Q: What is the target?

A: It is 40S ribosomal protein S12 from flowering plants, a component of the small ribosomal subunit.

Q: The target sequence is: MSGEEQPVAVETPAPAPALGEPMDIMTALQLVLRKSLAHGGLARGLHEGAKVIEKHAAQLCVLAEDCNQPDYVKLVKALCADHNVNLISVPSAKTLGEWAGLCKIDSEGKARKVVGCSCVVVKDYGEETEGLHIVQEYVKSH

The starting design, an 83-residue minibinder, is: PSAIAREARRRFGRRRGRRVLVFILVRVLSYWYEGEEVGELEDFTDEENEFARENARYLRRNRRAFRILFRAVVDGEDEAANQ

Co-folded model of the target and the binder:
Amino acid sequence: MSGEEQPVAVETPAPAPALGEPMDIMTALQLVLRKSLAHGGLARGLHEGAKVIEKHAAQLCVLAEDCNQPDYVKLVKALCADHNVNLISVPSAKTLGEWAGLCKIDSEGKARKVVGCSCVVVKDYGEETEGLHIVQEYVKSH
Amino acid sequence: PSAIAREARRRFGRRRGRRVLVFILVRVLSYWYEGEEVGELEDFTDEENEFARENARYLRRNRRAFRILFRAVVDGEDEAANQ
Repeated sequence: MSGEEQPVAVETPAPAPALGEPMDIMTALQLVLRKSLAHGGLARGLHEGAKVIEKHAAQLCVLAEDCNQPDYVKLVKALCADHNVNLISVPSAKTLGEWAGLCKIDSEGKARKVVGCSCVVVKDYGEETEGLHIVQEYVKSH
Repeated sequence: PSAIAREARRRFGRRRGRRVLVFILVRVLSYWYEGEEVGELEDFTDEENEFARENARYLRRNRRAFRILFRAVVDGEDEAANQ
């Protein structure tokens, strides 16, 4: 027992009650999108996203705000406001595309050949997760 | 003021007209920025879908007319479009 680190939960000690919040909002969002994708609950792109929002089937809209398309951003925001759909912005369409599965996953679980996506709408979260709770609290406070 | 916005309100009413106008903008932006030809909405009537398709074709080649409609629908209330 040479003091080799156990696969212990040392990274999650409980010296403070707030320690249950180690996950930032972007990590939580990534997990939420991953679960929804696995459940078939994502609509990707403006066309599919708008259809879901118009049907009142949208639970969350995720928008990449790469700045070279301000009309696109404005339209998505207006669409969400018209239908009371919660919106979270992310800075990069490449990152959002990866999270939405517009990529190939290699044997190590890494994303490859990522295609950017500027708008992703969640129809169904799938299973409830800790990430979902974080996302839901975030949209309530923002 | 946008003639397209006035016509949508006249044919479909205020609420339905706005939904059709927003979808026109969706069609145009999807084409310009995602390279996609947008299909019909199942919640729209055939008349609403035809109106959206025809006007989106026009607006894809006329950025000034697109900008006028966009401002009327997205940047403010439906101004002169409400007769």

Where does it sit on the target?

A: It covers a mostly helical site, with L46, H47 and A50 on one side and D71, Y72 and L75 on the other, bordered by charged residues such as E54, K55 and K74. The binder meets it with helix 2, the following loop and helix 4. All structures and outcomes here are model predictions, so experiments might show something different. Each design is built on and compared with the reference, meaning the best design so far.

Q: Does L29H with G39E favour binding or disfavour it?

A: The pair strongly disfavours predicted binding. In helix 2, binder L29 nestles among target L46, D71, Y72 and L75, and histidine loses L46. Loop position 39 only grazes the target before and after. A polar ring probably suits this largely hydrophobic patch poorly, though the two effects cannot be separated.

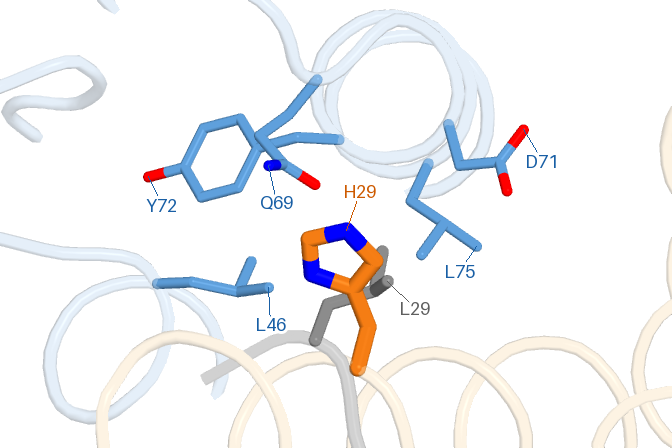
L29H is shown with the old side chain gray, the new one orange, and target residues including L46, Y72 and L75 blue. Only one of the repeated predictions is pictured each time, with dashes for its possible hydrogen bonds; the discussion ignores those that don't recur across predictions.

Q: If we introduce Y33N, should we expect the binder to improve?

A: No, expect a large decline. Binder Y33, in helix 2, rests against target Q69 and Y72. Asparagine keeps both neighbours and hydrogen-bonds to target Q69 and S118, but binder E34 loses its packing against target L46. The new bonds apparently cannot replace a broad aromatic face.

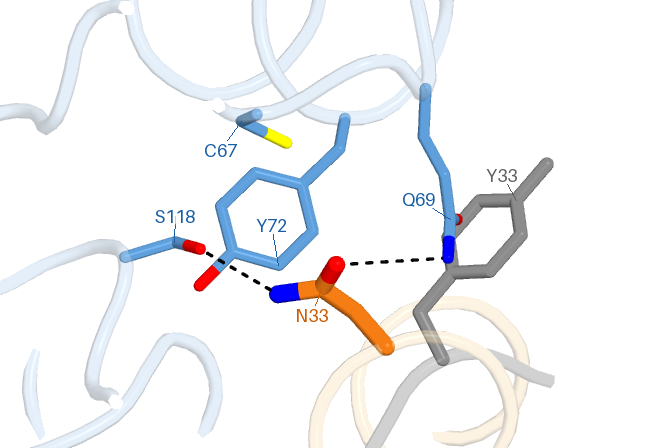
Y33N is shown with target C67, Q69, Y72 and S118.

Q: Quick question: does V26I with E36N make it bind better?

A: No, it is predicted to bind worse. Position 26 in helix 2 keeps target L46 and A50 and adds H47, while loop position 36 loses its faint touch on that histidine. Binder E34 also stops packing against target L46. The larger isoleucine may crowd the site, but either substitution could be responsible.

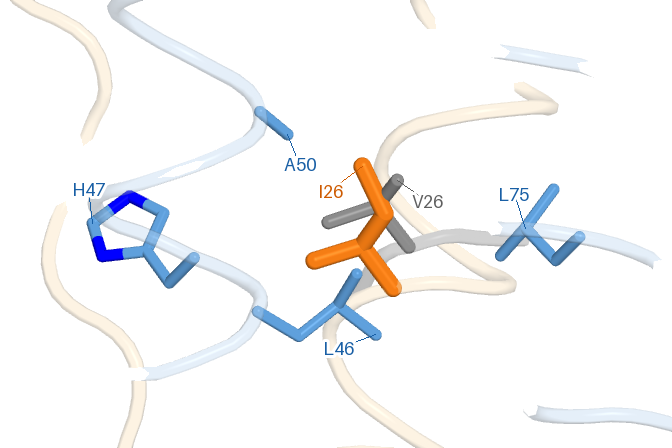
V26I is shown with target L46, H47, A50 and L75.

Q: Would Y33L likely compromise the binder's hold?

A: Yes, the modelled hold is far weaker. Leucine retains target Y72 but loses Q69, and neighbouring binder E34 loses its contacts with target G45 and L46, including a backbone hydrogen bond. Hydrophobicity alone seems insufficient at position 33.

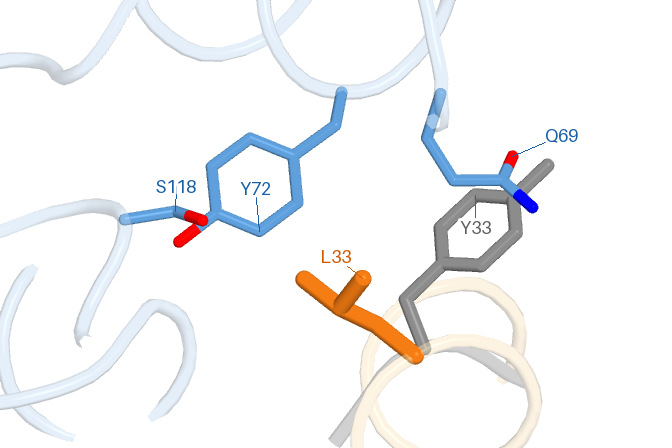
Y33L is shown with target Q69, Y72 and S118.

Q: Is E34M a gain-of-affinity substitution?

A: No, it sharply reduces predicted affinity. From helix 2, binder E34 lies against target G45, L46 and Y72, hydrogen-bonding to Y72 and the L46 backbone. Methionine keeps only the packing with Y72. The carboxylate probably acts as an anchor that a nonpolar side chain cannot reproduce.

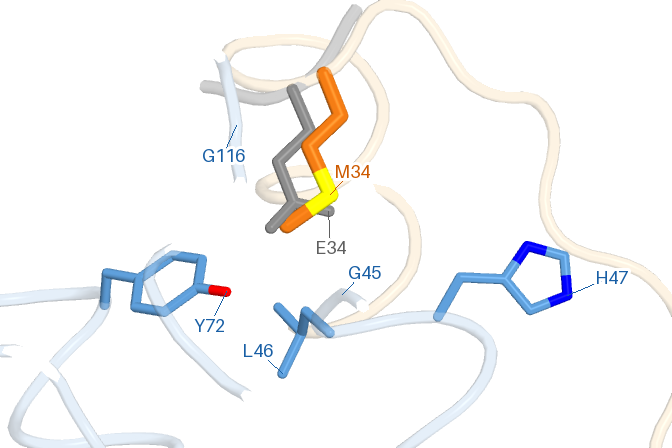
E34M is shown with target residues including G45, L46 and Y72.

Q: True or false: the V38P variant would outperform the reference.

A: True, it is predicted to bind better, and it becomes the reference. Both valine and proline at this loop position lean on target H47, and binder F23 now reaches that histidine too. Proline restricts the backbone, which may hold the loop in a shape suited to binding.

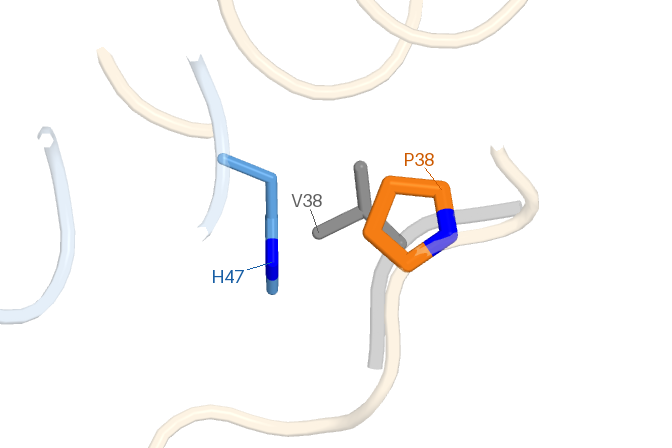
V38P is shown with target H47.

Q: Does V26K favour binding or disfavour it?

A: It heavily disfavours binding in the model. In the current reference, binder V26 fits against target L46, H47 and A50, whereas lysine keeps only H47. Binder L29 also loses target L46, and binder Y33 loses target Y72. A long, charged side chain seems to unsettle the hydrophobic centre.

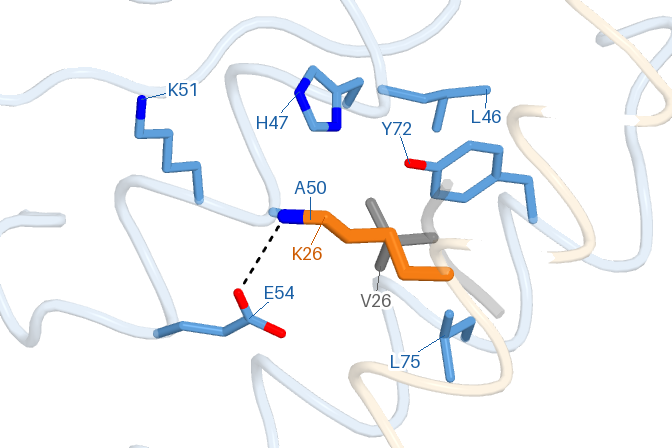
V26K is shown with target residues including L46, H47 and A50.

Q: If we introduce W32L and P38V, should we expect an improvement?

A: No, expect a decline. Position 32 in helix 2 has no lasting contact with the target as either residue, and position 38 still meets target H47, so the contacts do not explain it. Giving up proline is a plausible cause, since this reverses the earlier gain, though W32L may contribute.

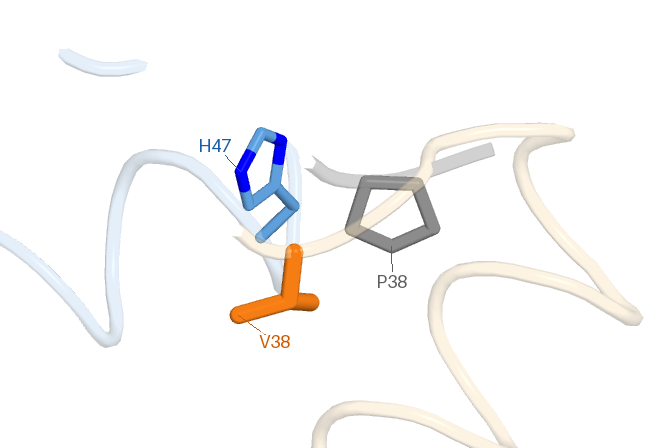
P38V is shown with target H47.

Q: Does S30K make the binder bind better?

A: No, computed binding is far worse. Binder S30, in helix 2, just brushes target L46 and H47. The lysine variant cannot be placed reliably on the target, so its contacts are unknown. There may be too little room for a long, charged side chain.

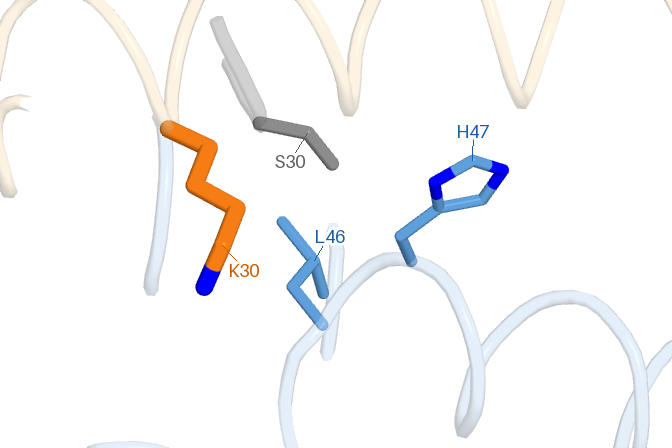
S30K is shown with target L46 and H47.

Q: Would R18A with P38L likely compromise the hold?

A: Yes, a weaker hold is expected. Alanine removes the salt bridge between binder R18, in helix 2, and target D82. Leucine at 38 maintains contact with target H47 but lacks proline's rigidity. Either loss could matter.

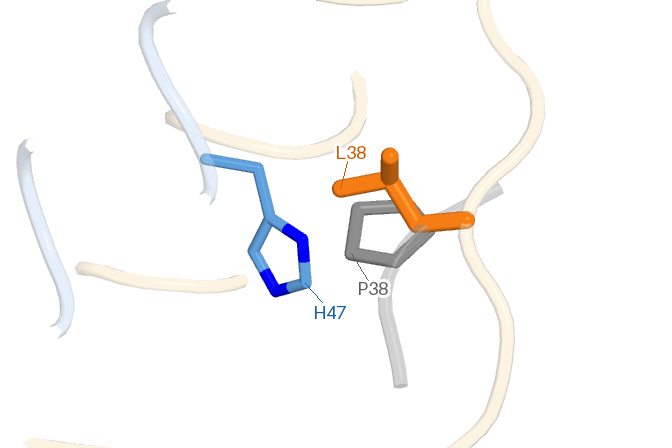
P38L is shown with target H47.

Q: Is L25M with S30T a gain-of-affinity pair?

A: Yes, predicted affinity improves, and both join P38 in the new reference. In helix 2, methionine at 25 lies against target L75 as leucine does. Threonine's extra methyl group at 30 turns a glancing approach into packing against target H47. That suggests a snugger fit, but neither substitution can take the credit alone.

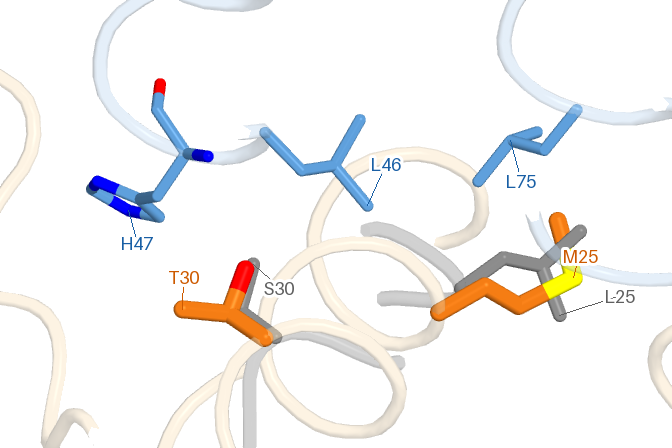
S30T and L25M are shown with target L46, H47 and L75.

Q: True or false: the design with M25L and Y33N would outperform the reference.

A: False, it is predicted to fall far short, and the binder sits differently. In this reference, binder Y33 contacts target Q69, D71 and Y72, with a hydrogen bond to D71. Asparagine instead lies by target A81 and D82, bonding to the backbone of A78 and D82. Position 25 keeps target L75. Y33N is the likelier cause, given its earlier cost on its own.

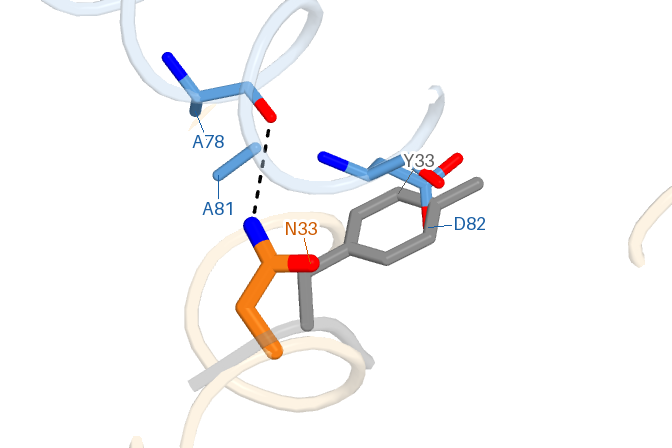
Y33N is shown near target A78, A81 and D82, with the old binder laid onto the new pose.

Q: Does T30S with Y33H favour binding or disfavour it?

A: Neither, it seems: predicted binding is about the same, and the reference stays. Serine at 30 only skims target H47. Histidine at 33 keeps target Y72 and trades Q69 and D71 for contact with C67 and a hydrogen bond to S118, while binder F66 picks up target D71. These gains may offset the losses.

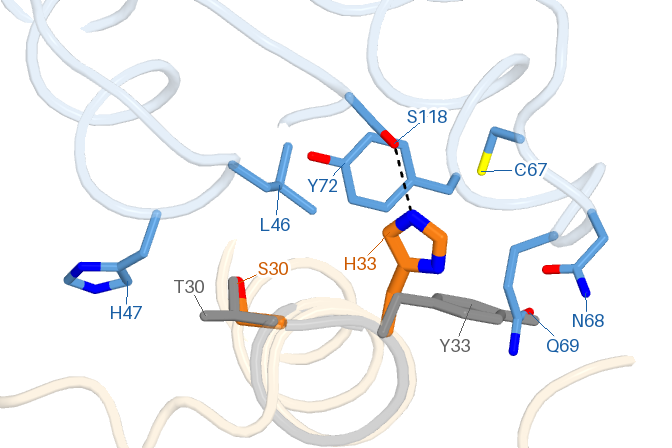
Y33H and T30S are shown with target residues including H47, C67, Y72 and S118.

Q: If we introduce Y33H alone, should we expect an improvement?

A: No, expect no meaningful change. Histidine again meets target C67 and Y72 and bonds to S118, so a flat ring with a polar group appears able to stand in for tyrosine. The similar result with serine or threonine at binder position 30 suggests that this choice matters little, at least alongside histidine.

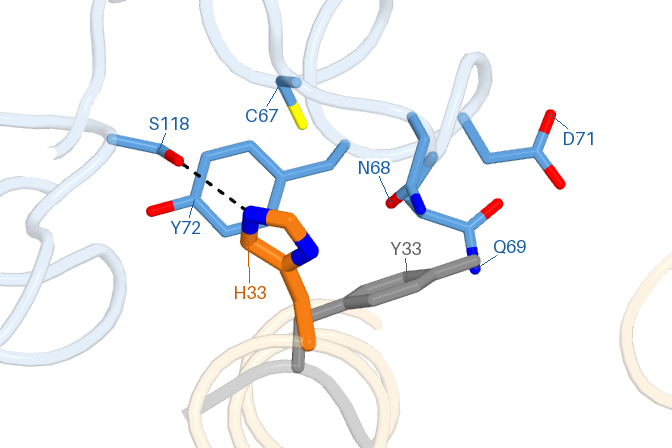
Y33H is shown with target residues including C67, D71, Y72 and S118.

Q: Quick question: does Y33H with E40P make it bind better?

A: No, modelled binding stays about the same, so neither is kept. Histidine touches target C67, Q69 and Y72 and bonds to S118. Binder loop position 40 makes no persistent contact as glutamate or proline, and proline brings no evident benefit there.

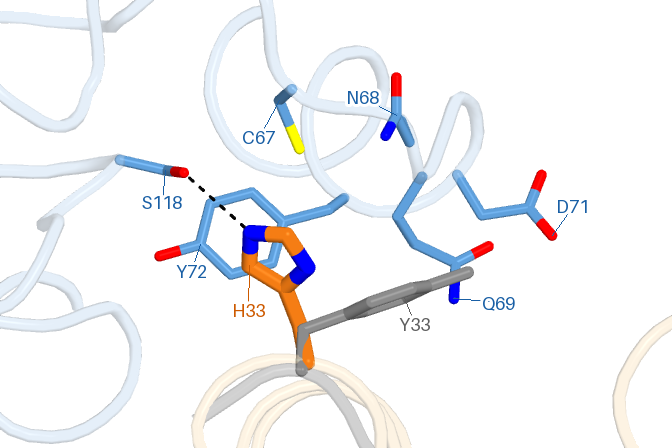
Y33H is shown with target residues including C67, Q69, Y72 and S118.

Q: Would W32Y with Y33L likely compromise the hold?

A: Yes, severely, according to the prediction, and the binder shifts on the target. Position 33 leaves target Q69, D71 and Y72 for A81 and D82, while position 32 swaps a light touch on target D71 for one on D82. Losing the ring at 33 probably matters most, since Y33L is also costly alone.

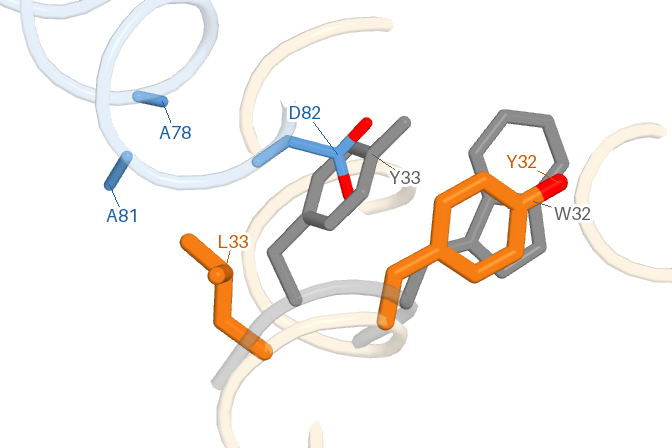
Y33L and W32Y are shown near target A78, A81 and D82, with the old binder laid onto the new pose.

Q: Is V26K with F70V a gain-of-affinity pair?

A: No, predicted affinity drops steeply, and no dependable bound arrangement emerges. In the reference, binder V26 meets target L46, H47 and A50, and binder F70, in helix 4, lies across target D71 and K74. Lysine at 26 could account for the drop by itself, so the effect of shrinking F70 is unresolved.

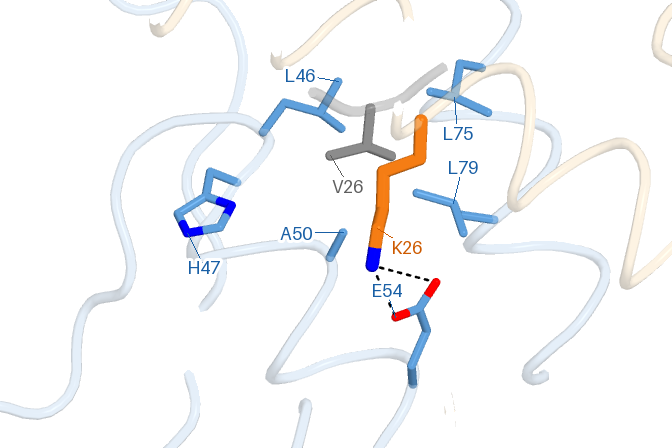
V26K is shown with target residues including L46, H47, A50 and L75.

Q: Which design ranks best overall?

A: The one carrying L25M, S30T and V38P, which is predicted to bind far better than the start and has a confidently modelled interface. Its sequence is: PSAIAREARRRFGRRRGRRVLVFIMVRVLTYWYEGEEPGELEDFTDEENEFARENARYLRRNRRAFRILFRAVVDGEDEAANQ

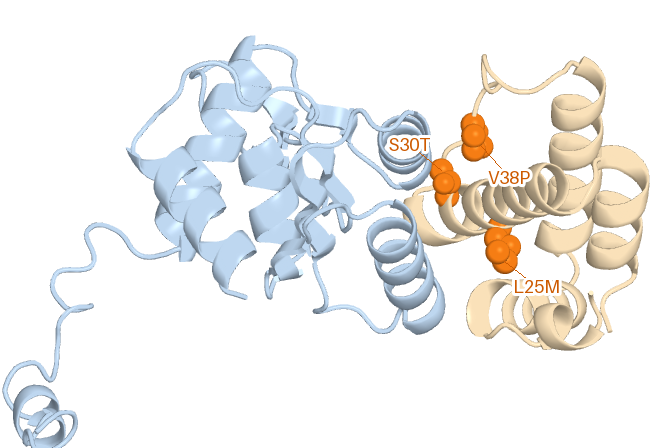
The final complex is shown with the target pale blue, the binder pale orange, and side chains that differ from the start as orange spheres.

Q: What does this target want from a binder?

A: The predictions favour a hydrophobic face on helix 2, with compact V26 against target L46, H47 and A50, L29 among target L46, Y72 and L75, and M25 on target L75. Beside these, they favour a small residue such as threonine at 30, a polar aromatic ring such as tyrosine or histidine at 33, and glutamate at 34 to bond with target Y72 and the L46 backbone. Proline is preferred at loop position 38, next to target H47.

Around the edge, binder R19, E42 and D75 form salt bridges with target E54, K55 and K74, respectively, and binder F23, L41, F70 and V74 add packing, though no design isolates their contributions. The predictions argue against lysine at 26 or 30, leucine or asparagine at 33, methionine at 34 and, less certainly, histidine at 29.